Changing a minibinder against an Oxalobacteraceae lipoprotein, step by step

The target was an ABC-type transport auxiliary lipoprotein component domain-containing protein from Oxalobacteraceae, possibly just one domain of it. The site ran along an exposed β-strand and took in nearby strands, loops and part of a helix. All structures and binding effects here were predicted by computer, and none was measured in a lab.

Target sequence: MMQAMKSLSLKTLGAAALAAGLLTACGSTPPTQFYTLAAPTDAGATARSAAQGPQTFIEVMPVAVPERLARPQLVVRSDATRVDVLEQERWSSPFNNELRDALAAGVAARLGAIDVSRGGRPADQPSYRINVELRDFDAMRNGQVQASFGWTITRSDDRRSAACRLTVVERVAGSANADVVAATQKAVGQAVQAIADNVRALQAGQGGQCSA

Starting minibinder, 93 residues: SLFDPPTQAAIRRDVERELRRRGRDASVTVRELDPERLSITIRDADGVEVYRLVPPDADQADSPLYLRRDPDTGALELSLDDGDGVIDITVPN

Folding the sequences together gives this model.
Amino acid sequence: MMQAMKSLSLKTLGAAALAAGLLTACGSTPPTQFYTLAAPTDAGATARSAAQGPQTFIEVMPVAVPERLARPQLVVRSDATRVDVLEQERWSSPFNNELRDALAAGVAARLGAIDVSRGGRPADQPSYRINVELRDFDAMRNGQVQASFGWTITRSDDRRSAACRLTVVERVAGSANADVVAATQKAVGQAVQAIADNVRALQAGQGGQCSA
Amino acid sequence: SLFDPPTQAAIRRDVERELRRRGRDASVTVRELDPERLSITIRDADGVEVYRLVPPDADQADSPLYLRRDPDTGALELSLDDGDGVIDITVPN
């Protein structure tokens, strides 16, 4: 009687372990991971105040990207001829929108500027229309991110303009898709810095300056 | 720092030479922006192109755009795609 009870307990434990294993397998589908290009905002990293001078206004236009990247899925190269379009690893919005928002927020923060759309500024204040294109983008785990930017900046009051082409290569520190995102954030940060420096050069009366 | 002033000067000279060989009259500026980031600015009549490069941890030989140190020779290897072809530069150790 006691051995029969112990034998029954063992069979019950084995069945429970099987059921637990099956439940784990049923729940093994990974949730979709969502990423942003915006770096965490830090008071120490933000321009130490909007400058003491007049308020700066910028208008960051919609960003053009290669058609294959105009999607929310991460696109990551696996080798010389193949890319992975990842269904479970996504930008929080289509990549072109994510990129535009990150560039706008980053440039505004570095300049202490307000990003305005379609005439949201006082009539007497110059604005800087910023038109950005991502001409190429390639990302590989355990490799690098290559991002090729082109932009023009036009000052509204005197039509001074600047143009630049910037190609950034950032190291991808590991094999995780998050490592690709981190490297992409760094590449966008380089474009933000260069665009902001270009706006400052235009403010100072220097046109066409493109290098940091 | 990965890029001392003699290395920066060698890169500048070699990129300018290769661009001239291709019929481009360009000026080249090379700067170290931070310990691992090199900036190369190419300025000609058509505009300004800037490259900001960080060496990868792994071999990127198939990429048309990279910066690395050859582990066998210590040489600095640079590849730039300027739209007309790949510019390959090797700066000996």

At the start, binder residues Val48 to Val54 paired with the target's Arg165 to Val169, extending its sheet through backbone hydrogen bonds. Each step was made on, and compared with, the best design so far, called the parent sequence. Below, changed residues belong to the binder and their partners to the target.

Step 1 was R52T. Arg52, in the pairing strand, had packed on Leu166, hydrogen-bonded to Gln190 and paired with the Thr167 and Val169 backbone. The binder bearing R52T was predicted to stick far worse than the parent sequence. Thr52 kept the Val169 pairing and bonded to Glu170, but lost the rest, and the binder shifted. Threonine was probably too short to replace arginine's reach.

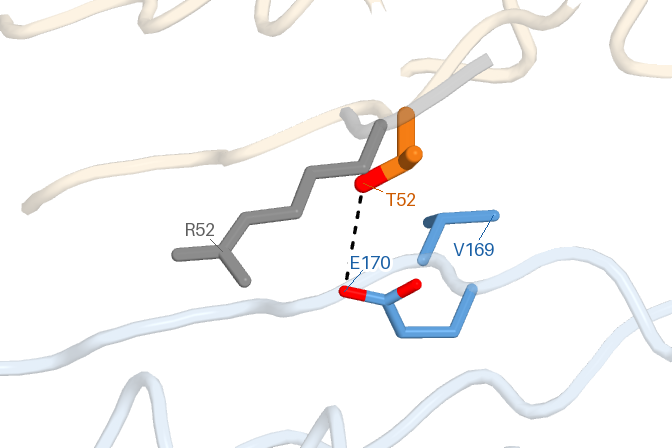
R52T near target Val169 and Glu170, with the old binder laid onto the new pose, the old side chain gray, the new one orange and target residues blue. Dashes in these pictures mark polar contacts in a single prediction; the text goes by what most predictions agree on, which may be fewer bonds.

Step 2 was Y51Q, at the neighboring tyrosine that had rested on Thr167. Carrying it, the modelled complex appeared far less stable. No reliable binding arrangement emerged. A flexible, polar glutamine may have been a poor substitute for a broad aromatic ring.

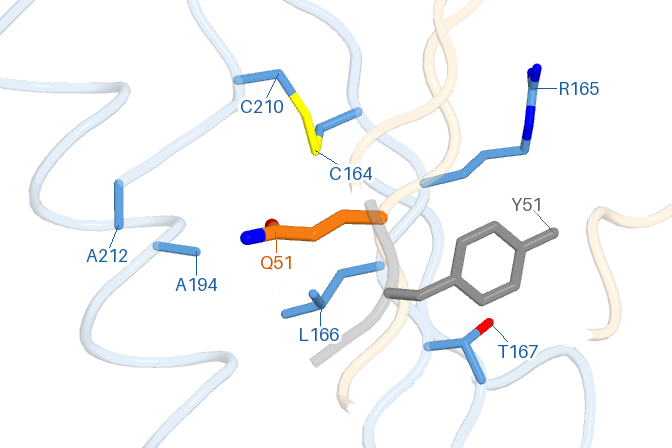
Y51Q laid onto the earlier pose, near target Arg165, Leu166 and Thr167.

Step 3 combined R37H, Y51M, V54P and S63P. Arg37 had formed a salt bridge with Glu170 and touched Gln190, Tyr51 had covered Thr167, Val54 had paired with Val169 and packed on Glu170 and Arg171, and Ser63 had bonded to Gln144. Once these were made, the predicted interaction was badly undermined, and the binder could not be placed with confidence. Proline lacks a backbone NH, which could have disrupted pairing at 54, but no single change could be blamed.

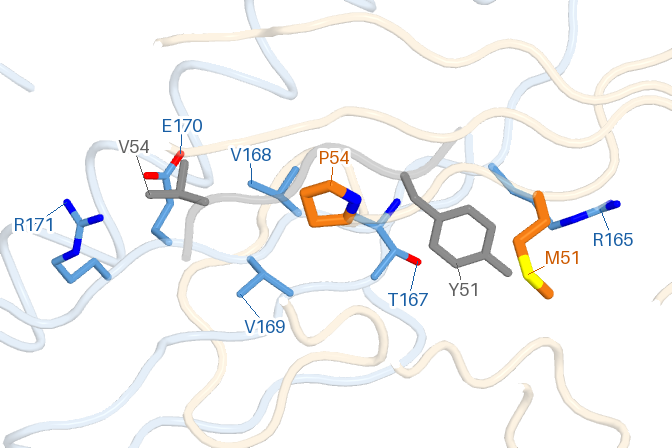
V54P and Y51M laid onto the earlier pose, along target Arg165 and Thr167 to Arg171.

Step 4 combined R31Q, V48A, E49N and V50I. Arg31 had bonded to the Ala212 backbone, and Glu49 had formed a salt bridge with Arg165. Both valines had paired with the target strand and touched Cys210, with Val50 also against Leu166. The variant's predicted binding was judged about equivalent to that of the parent sequence. Ala48 and Ile50 kept their backbone bonds and Asn49 still packed on Arg165, although the salt bridge and the Ala212 bond disappeared. Neither seemed essential here.

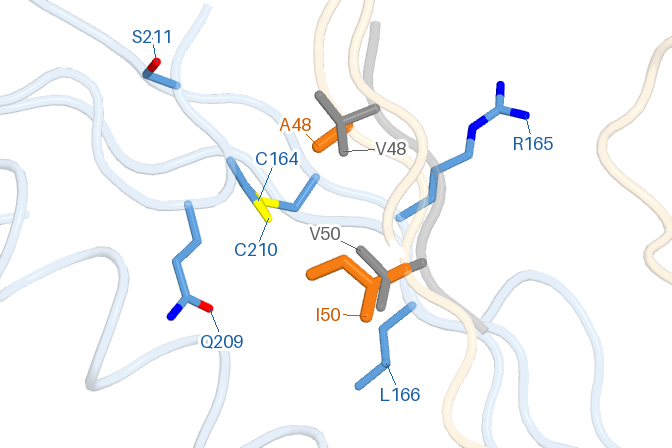
V50I and V48A near target Arg165, Leu166 and Cys210.

Step 5 combined T41N, V48L, R52H and Q60M. Thr41 had no steady partner, Val48 and Arg52 had the strand contacts described above, and Gln60, in a loop, had lain against Gly143 and Gln144. Together the changes were predicted to hurt binding severely. Yet Leu48, His52 and Met60 kept their predecessors' contacts, and Asn41 grazed Ala212. Val54 lost its pairing with Val169, but that had also happened in step 4, so the contacts did not explain the drop.

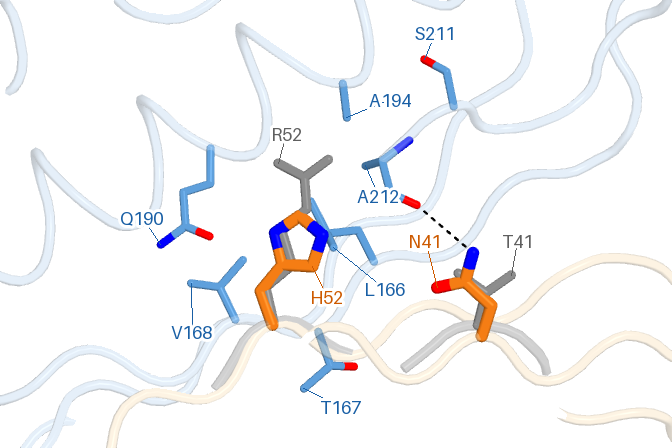
R52H and T41N near target Leu166, Gln190 and Ala212.

Step 6 combined R37V, E49K, Y51E and Q60R, at residues that had contacted Glu170, Arg165, Thr167 and the Gly143 loop, respectively. This binder was expected to stick far worse, and it had no dependable placement. Removing one salt-bridge partner, putting a positive charge beside Arg165 and losing the tyrosine could each have contributed.

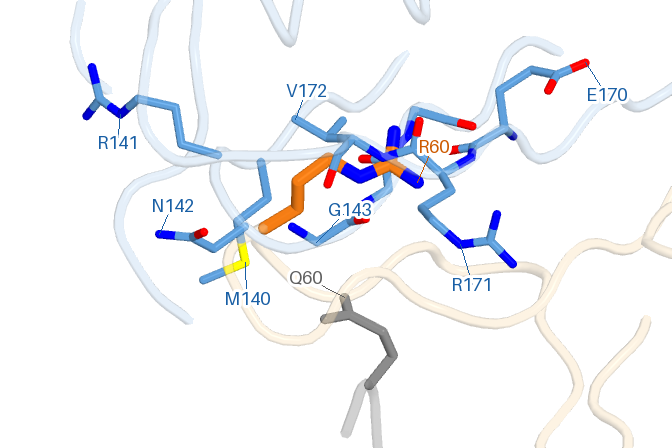
Q60R laid onto the earlier pose, near target Asn142, Gly143 and Gln144.

Step 7 was V48E. Val48 had paired with Arg165 and packed on Cys210. With this change, the computed complex appeared about as stable as with the parent sequence. Glu48 gave up the pairing but packed on Gln209 and Cys210 and bonded to the Cys210 backbone, apparently an even trade at the strand's end.

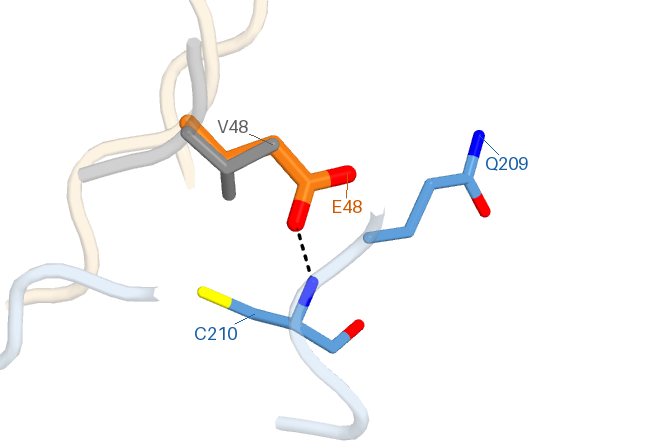
V48E beside target Gln209 and Cys210.

Step 8 was V50P. Val50 had paired with both Arg165 and Thr167 and packed on Leu166 and Cys210. Once it was made, the modelled interaction was severely weakened, leaving no convincing complex. Proline cannot donate a backbone hydrogen bond and distorts strands, which likely spoiled the pairing that isoleucine had preserved.

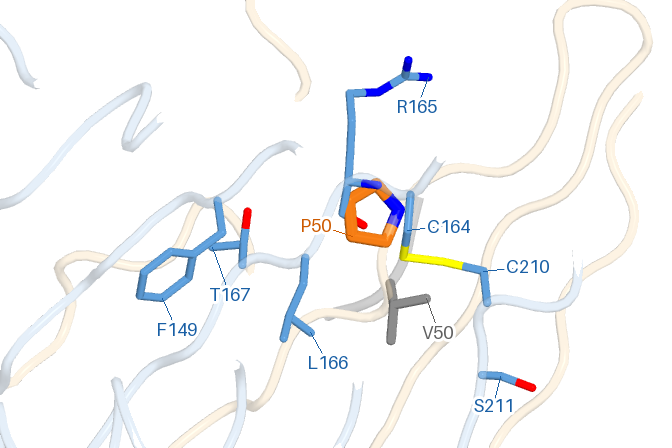
V50P laid onto the earlier pose, near target Arg165, Leu166, Thr167 and Cys210.

Step 9 tried Y51M alone, again replacing the ring on Thr167. Its predicted binding was judged far worse, with no trustworthy placement. Since both glutamine and methionine had fared badly, hydrophobicity alone seemed insufficient. The ring may have supported the binder's own fold as well as the interface.

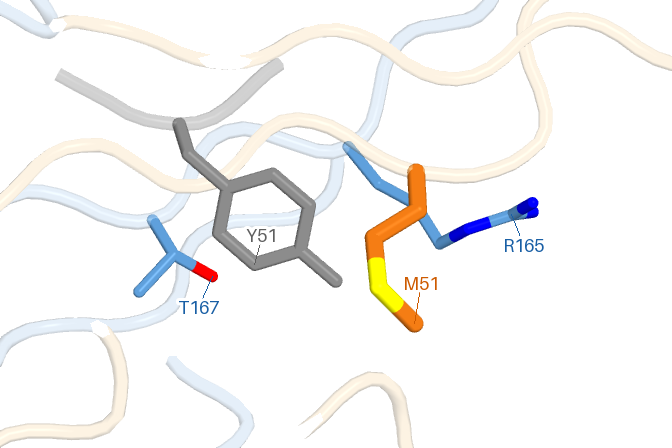
Y51M laid onto the earlier pose, near target Arg165 and Thr167.

Step 10 tried Q60R alone, at the glutamine lying against Gly143 and Gln144. The change was predicted to be roughly neutral for binding. Arg60 packed on Asn142 and bonded to its backbone, exchanging one loop contact for another. It was therefore unlikely to have caused the step 6 result by itself.

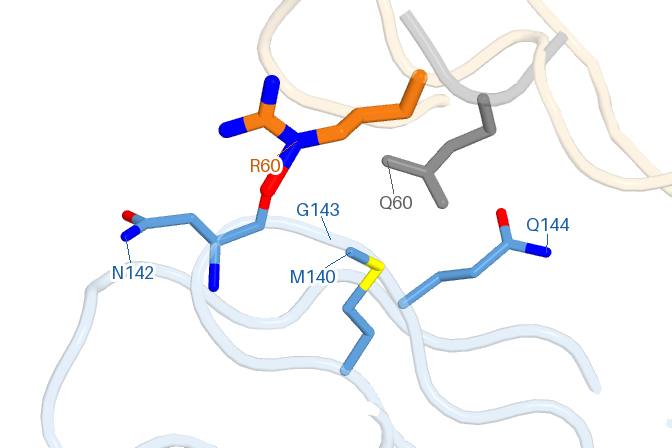
Q60R near target Met140, Asn142, Gly143 and Gln144.

Step 11 was L65N, in another binder strand. Leu65 had packed on Gln146 and Val169 and made a backbone bond to Gln144. The binder bearing L65N was predicted to stick better, and it became the parent sequence. Asn65 bonded to Gln146 through both backbone and side chain, and packed on Thr167. A small amide plausibly suited these polar neighbors better than leucine. Elsewhere, Val48 gained pairing with Ala163 and Pro64 settled against Gln146, while Leu53 left Val169.

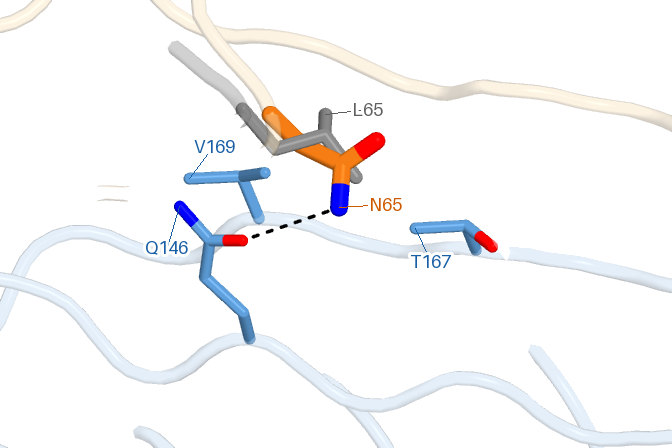
L65N near target Gln146, Thr167 and Val169.

Step 12 combined P64G, N65L, G83V and D84E. Pro64 and Asn65 had engaged Gln146, Gly83 had brushed Arg135, and Asp84 had formed a salt bridge with Arg165. Carrying these, the modelled complex appeared far less stable than with the new parent sequence. Leu65 lacked the side-chain bond, Gly64 and Val83 hardly reached the target, and Glu84 had no steady partner. The binder's Asp82 also lost its contacts with Arg135 and Arg165. Reversing L65N, loosening a loop and losing salt bridges may all have mattered.

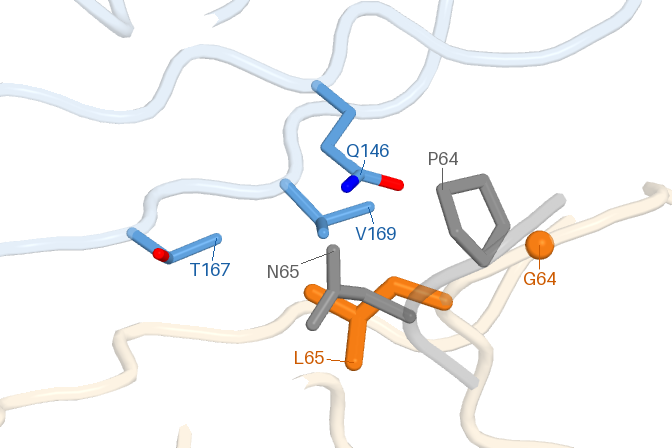
N65L and P64G near target Gln146, Thr167 and Val169.

Step 13 was R52V, at the arginine that had paired with the target strand and reached Leu166 and Gln190. Once it was made, the predicted interaction was undermined. Val52 kept the backbone bonds to Thr167 and Val169 but lost both other contacts. As with threonine, a short, branched side chain seemed unable to do the whole job.

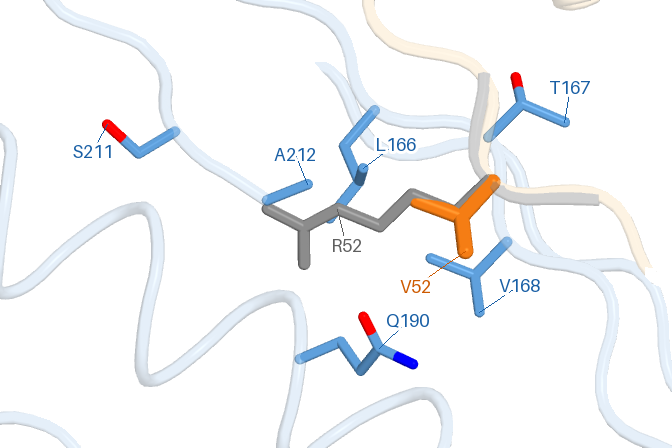
R52V near target Leu166, Thr167 and Gln190.

Step 14 was V54T. In this parent sequence, Val54 had packed on Val169 and Arg171. The variant's computed binding was judged worse. Thr54 stayed against Arg171 and gained hydrogen bonds to the Val169 backbone, but no longer packed on that residue. Swapping a methyl for a hydroxyl may have cost more in nonpolar contact than the bonds repaid.

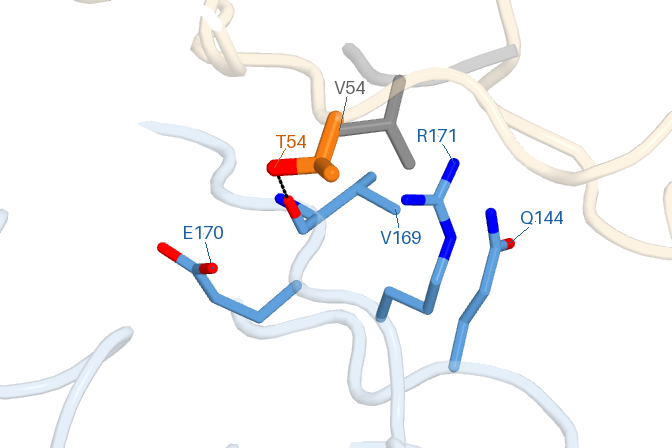
V54T near target Val169, Glu170 and Arg171.

Step 15 was L33F, at a strand residue with no steady target contact. The change was predicted to hurt binding greatly, and the binder's position became uncertain. Interface contacts offered no explanation, though the larger ring might have disturbed the binder's own packing.

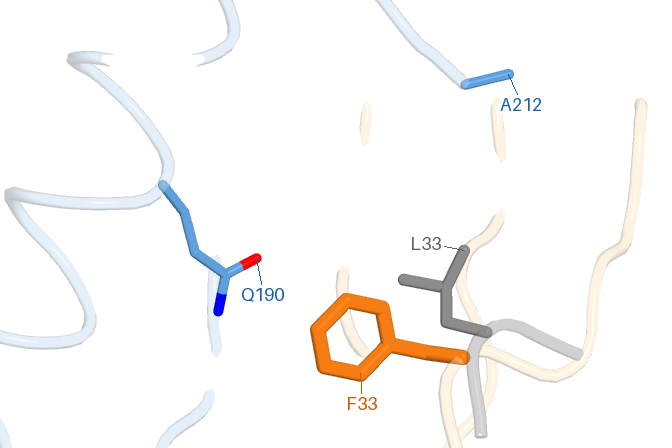
L33F laid onto the earlier pose, with target Gln190 and Ala212.

Step 16 combined E49F, P55A, N65F and D82E. Glu49 had packed on Arg165, Pro55 had made a backbone bond to Arg171, Asn65 had bonded to Gln146, and Asp82 had engaged Arg135 and Arg165. This binder was expected to stick worse than the parent sequence. Phe49 and Ala55 kept the old contacts, while Phe65 packed on Gln146, Thr167 and Val169 without hydrogen bonds. Glu82 lost its partners, and Asp84 lost its salt bridge. Added packing apparently did not make up for the missing polar contacts.

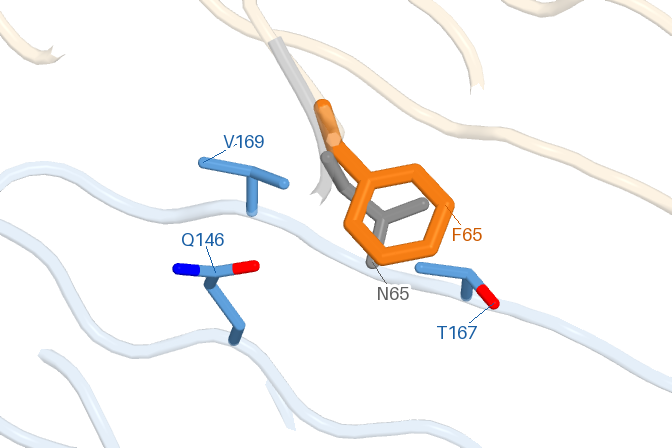
N65F near target Gln146, Thr167 and Val169.

Step 17 combined R31E, G47Y, R52V and S63N. Arg31 had bonded to Ala212, Gly47 had grazed Ala163, Arg52 had reached Leu166 and Gln190, and Ser63 now had Gln146 as its hydrogen-bond partner. Carrying these, the predicted complex appeared far less stable. Glu31 had no steady contact, Tyr47 and Asn63 made only glancing ones, and Val52 kept its pairing and packed on Val168. The drop exceeded that for R52V alone, suggesting the other changes added to it.

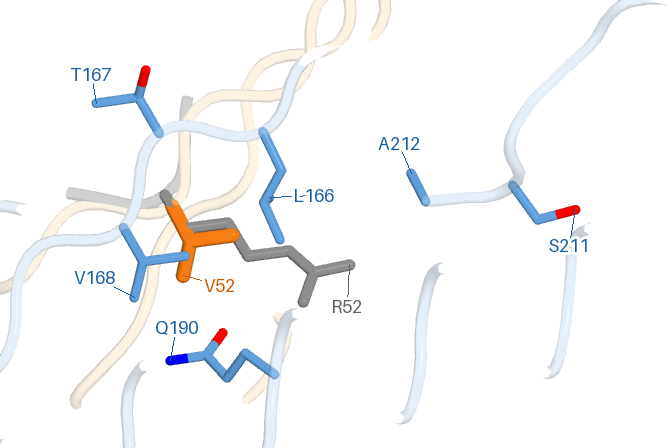
R52V near target Leu166, Val168 and Gln190.

Step 18 combined E36D, E49D, P56N and S63R. Glu36 had formed a salt bridge with Arg171, Glu49 had packed on Arg165, Pro56 had brushed Gln144, and Ser63 had bonded to Gln146. Once these were made, the predicted interaction was strengthened, and the changes were kept. Arg63 formed salt bridges with Asp136 and Asp138, despite packing against the like-charged Arg77. Asp49 bridged to Arg165, and Asn56 bonded to the Gly143 backbone and packed on Arg171, which Asp36 now hardly reached. Better charge matching was a plausible reason, but none of the four was tried alone.

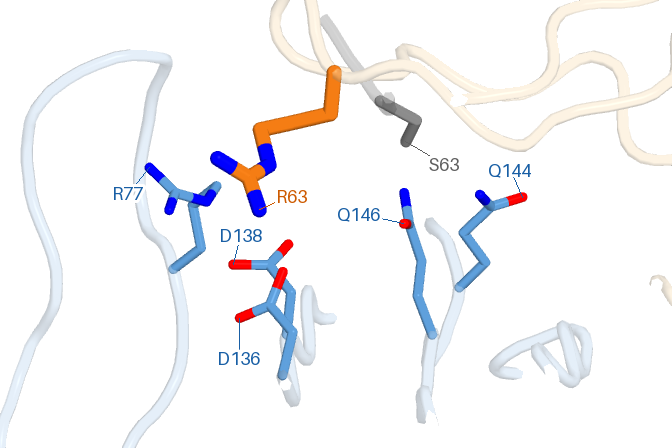
S63R near target Arg77, Asp136 and Asp138.

That variant was the best overall, carrying L65N, E36D, E49D, P56N and S63R. It was predicted to bind far better than the starting design, with a confidently modelled interface.

Final sequence: SLFDPPTQAAIRRDVERELRRRGRDASVTVRELDPDRLSITIRDADGVDVYRLVPNDADQADRPNYLRRDPDTGALELSLDDGDGVIDITVPN

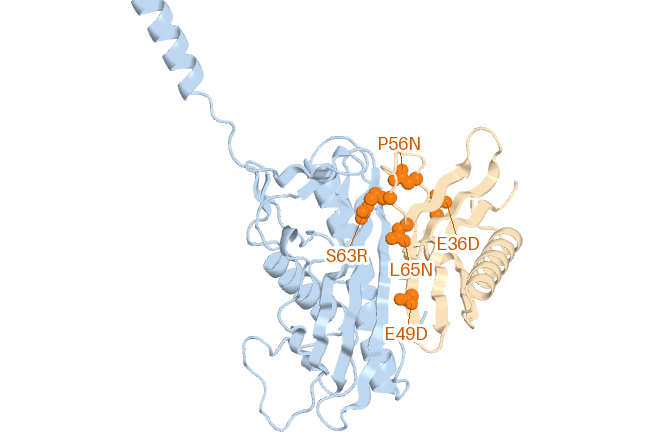
The final complex, with the target pale blue, the binder pale orange and side chains that differ from the start as orange spheres.

Overall, the predictions favored an intact binder strand paired with the target's Arg165 to Val169. Within and just beyond it, they favored valine or isoleucine at 50 against Leu166, tyrosine at 51 over Thr167, a long arginine at 52 reaching Gln190, and nonpolar valine at 54. Positions 48 and 60 were more forgiving. Around that core, they favored asparagine at 65 for the target's Gln146 and, as a group, aspartate at 49 facing Arg165, asparagine at 56 by Gly143 and arginine at 63 facing Asp136 and Asp138. They argued against proline in the pairing strand, replacing Tyr51, short side chains at 52, threonine at 54 and phenylalanine at 33.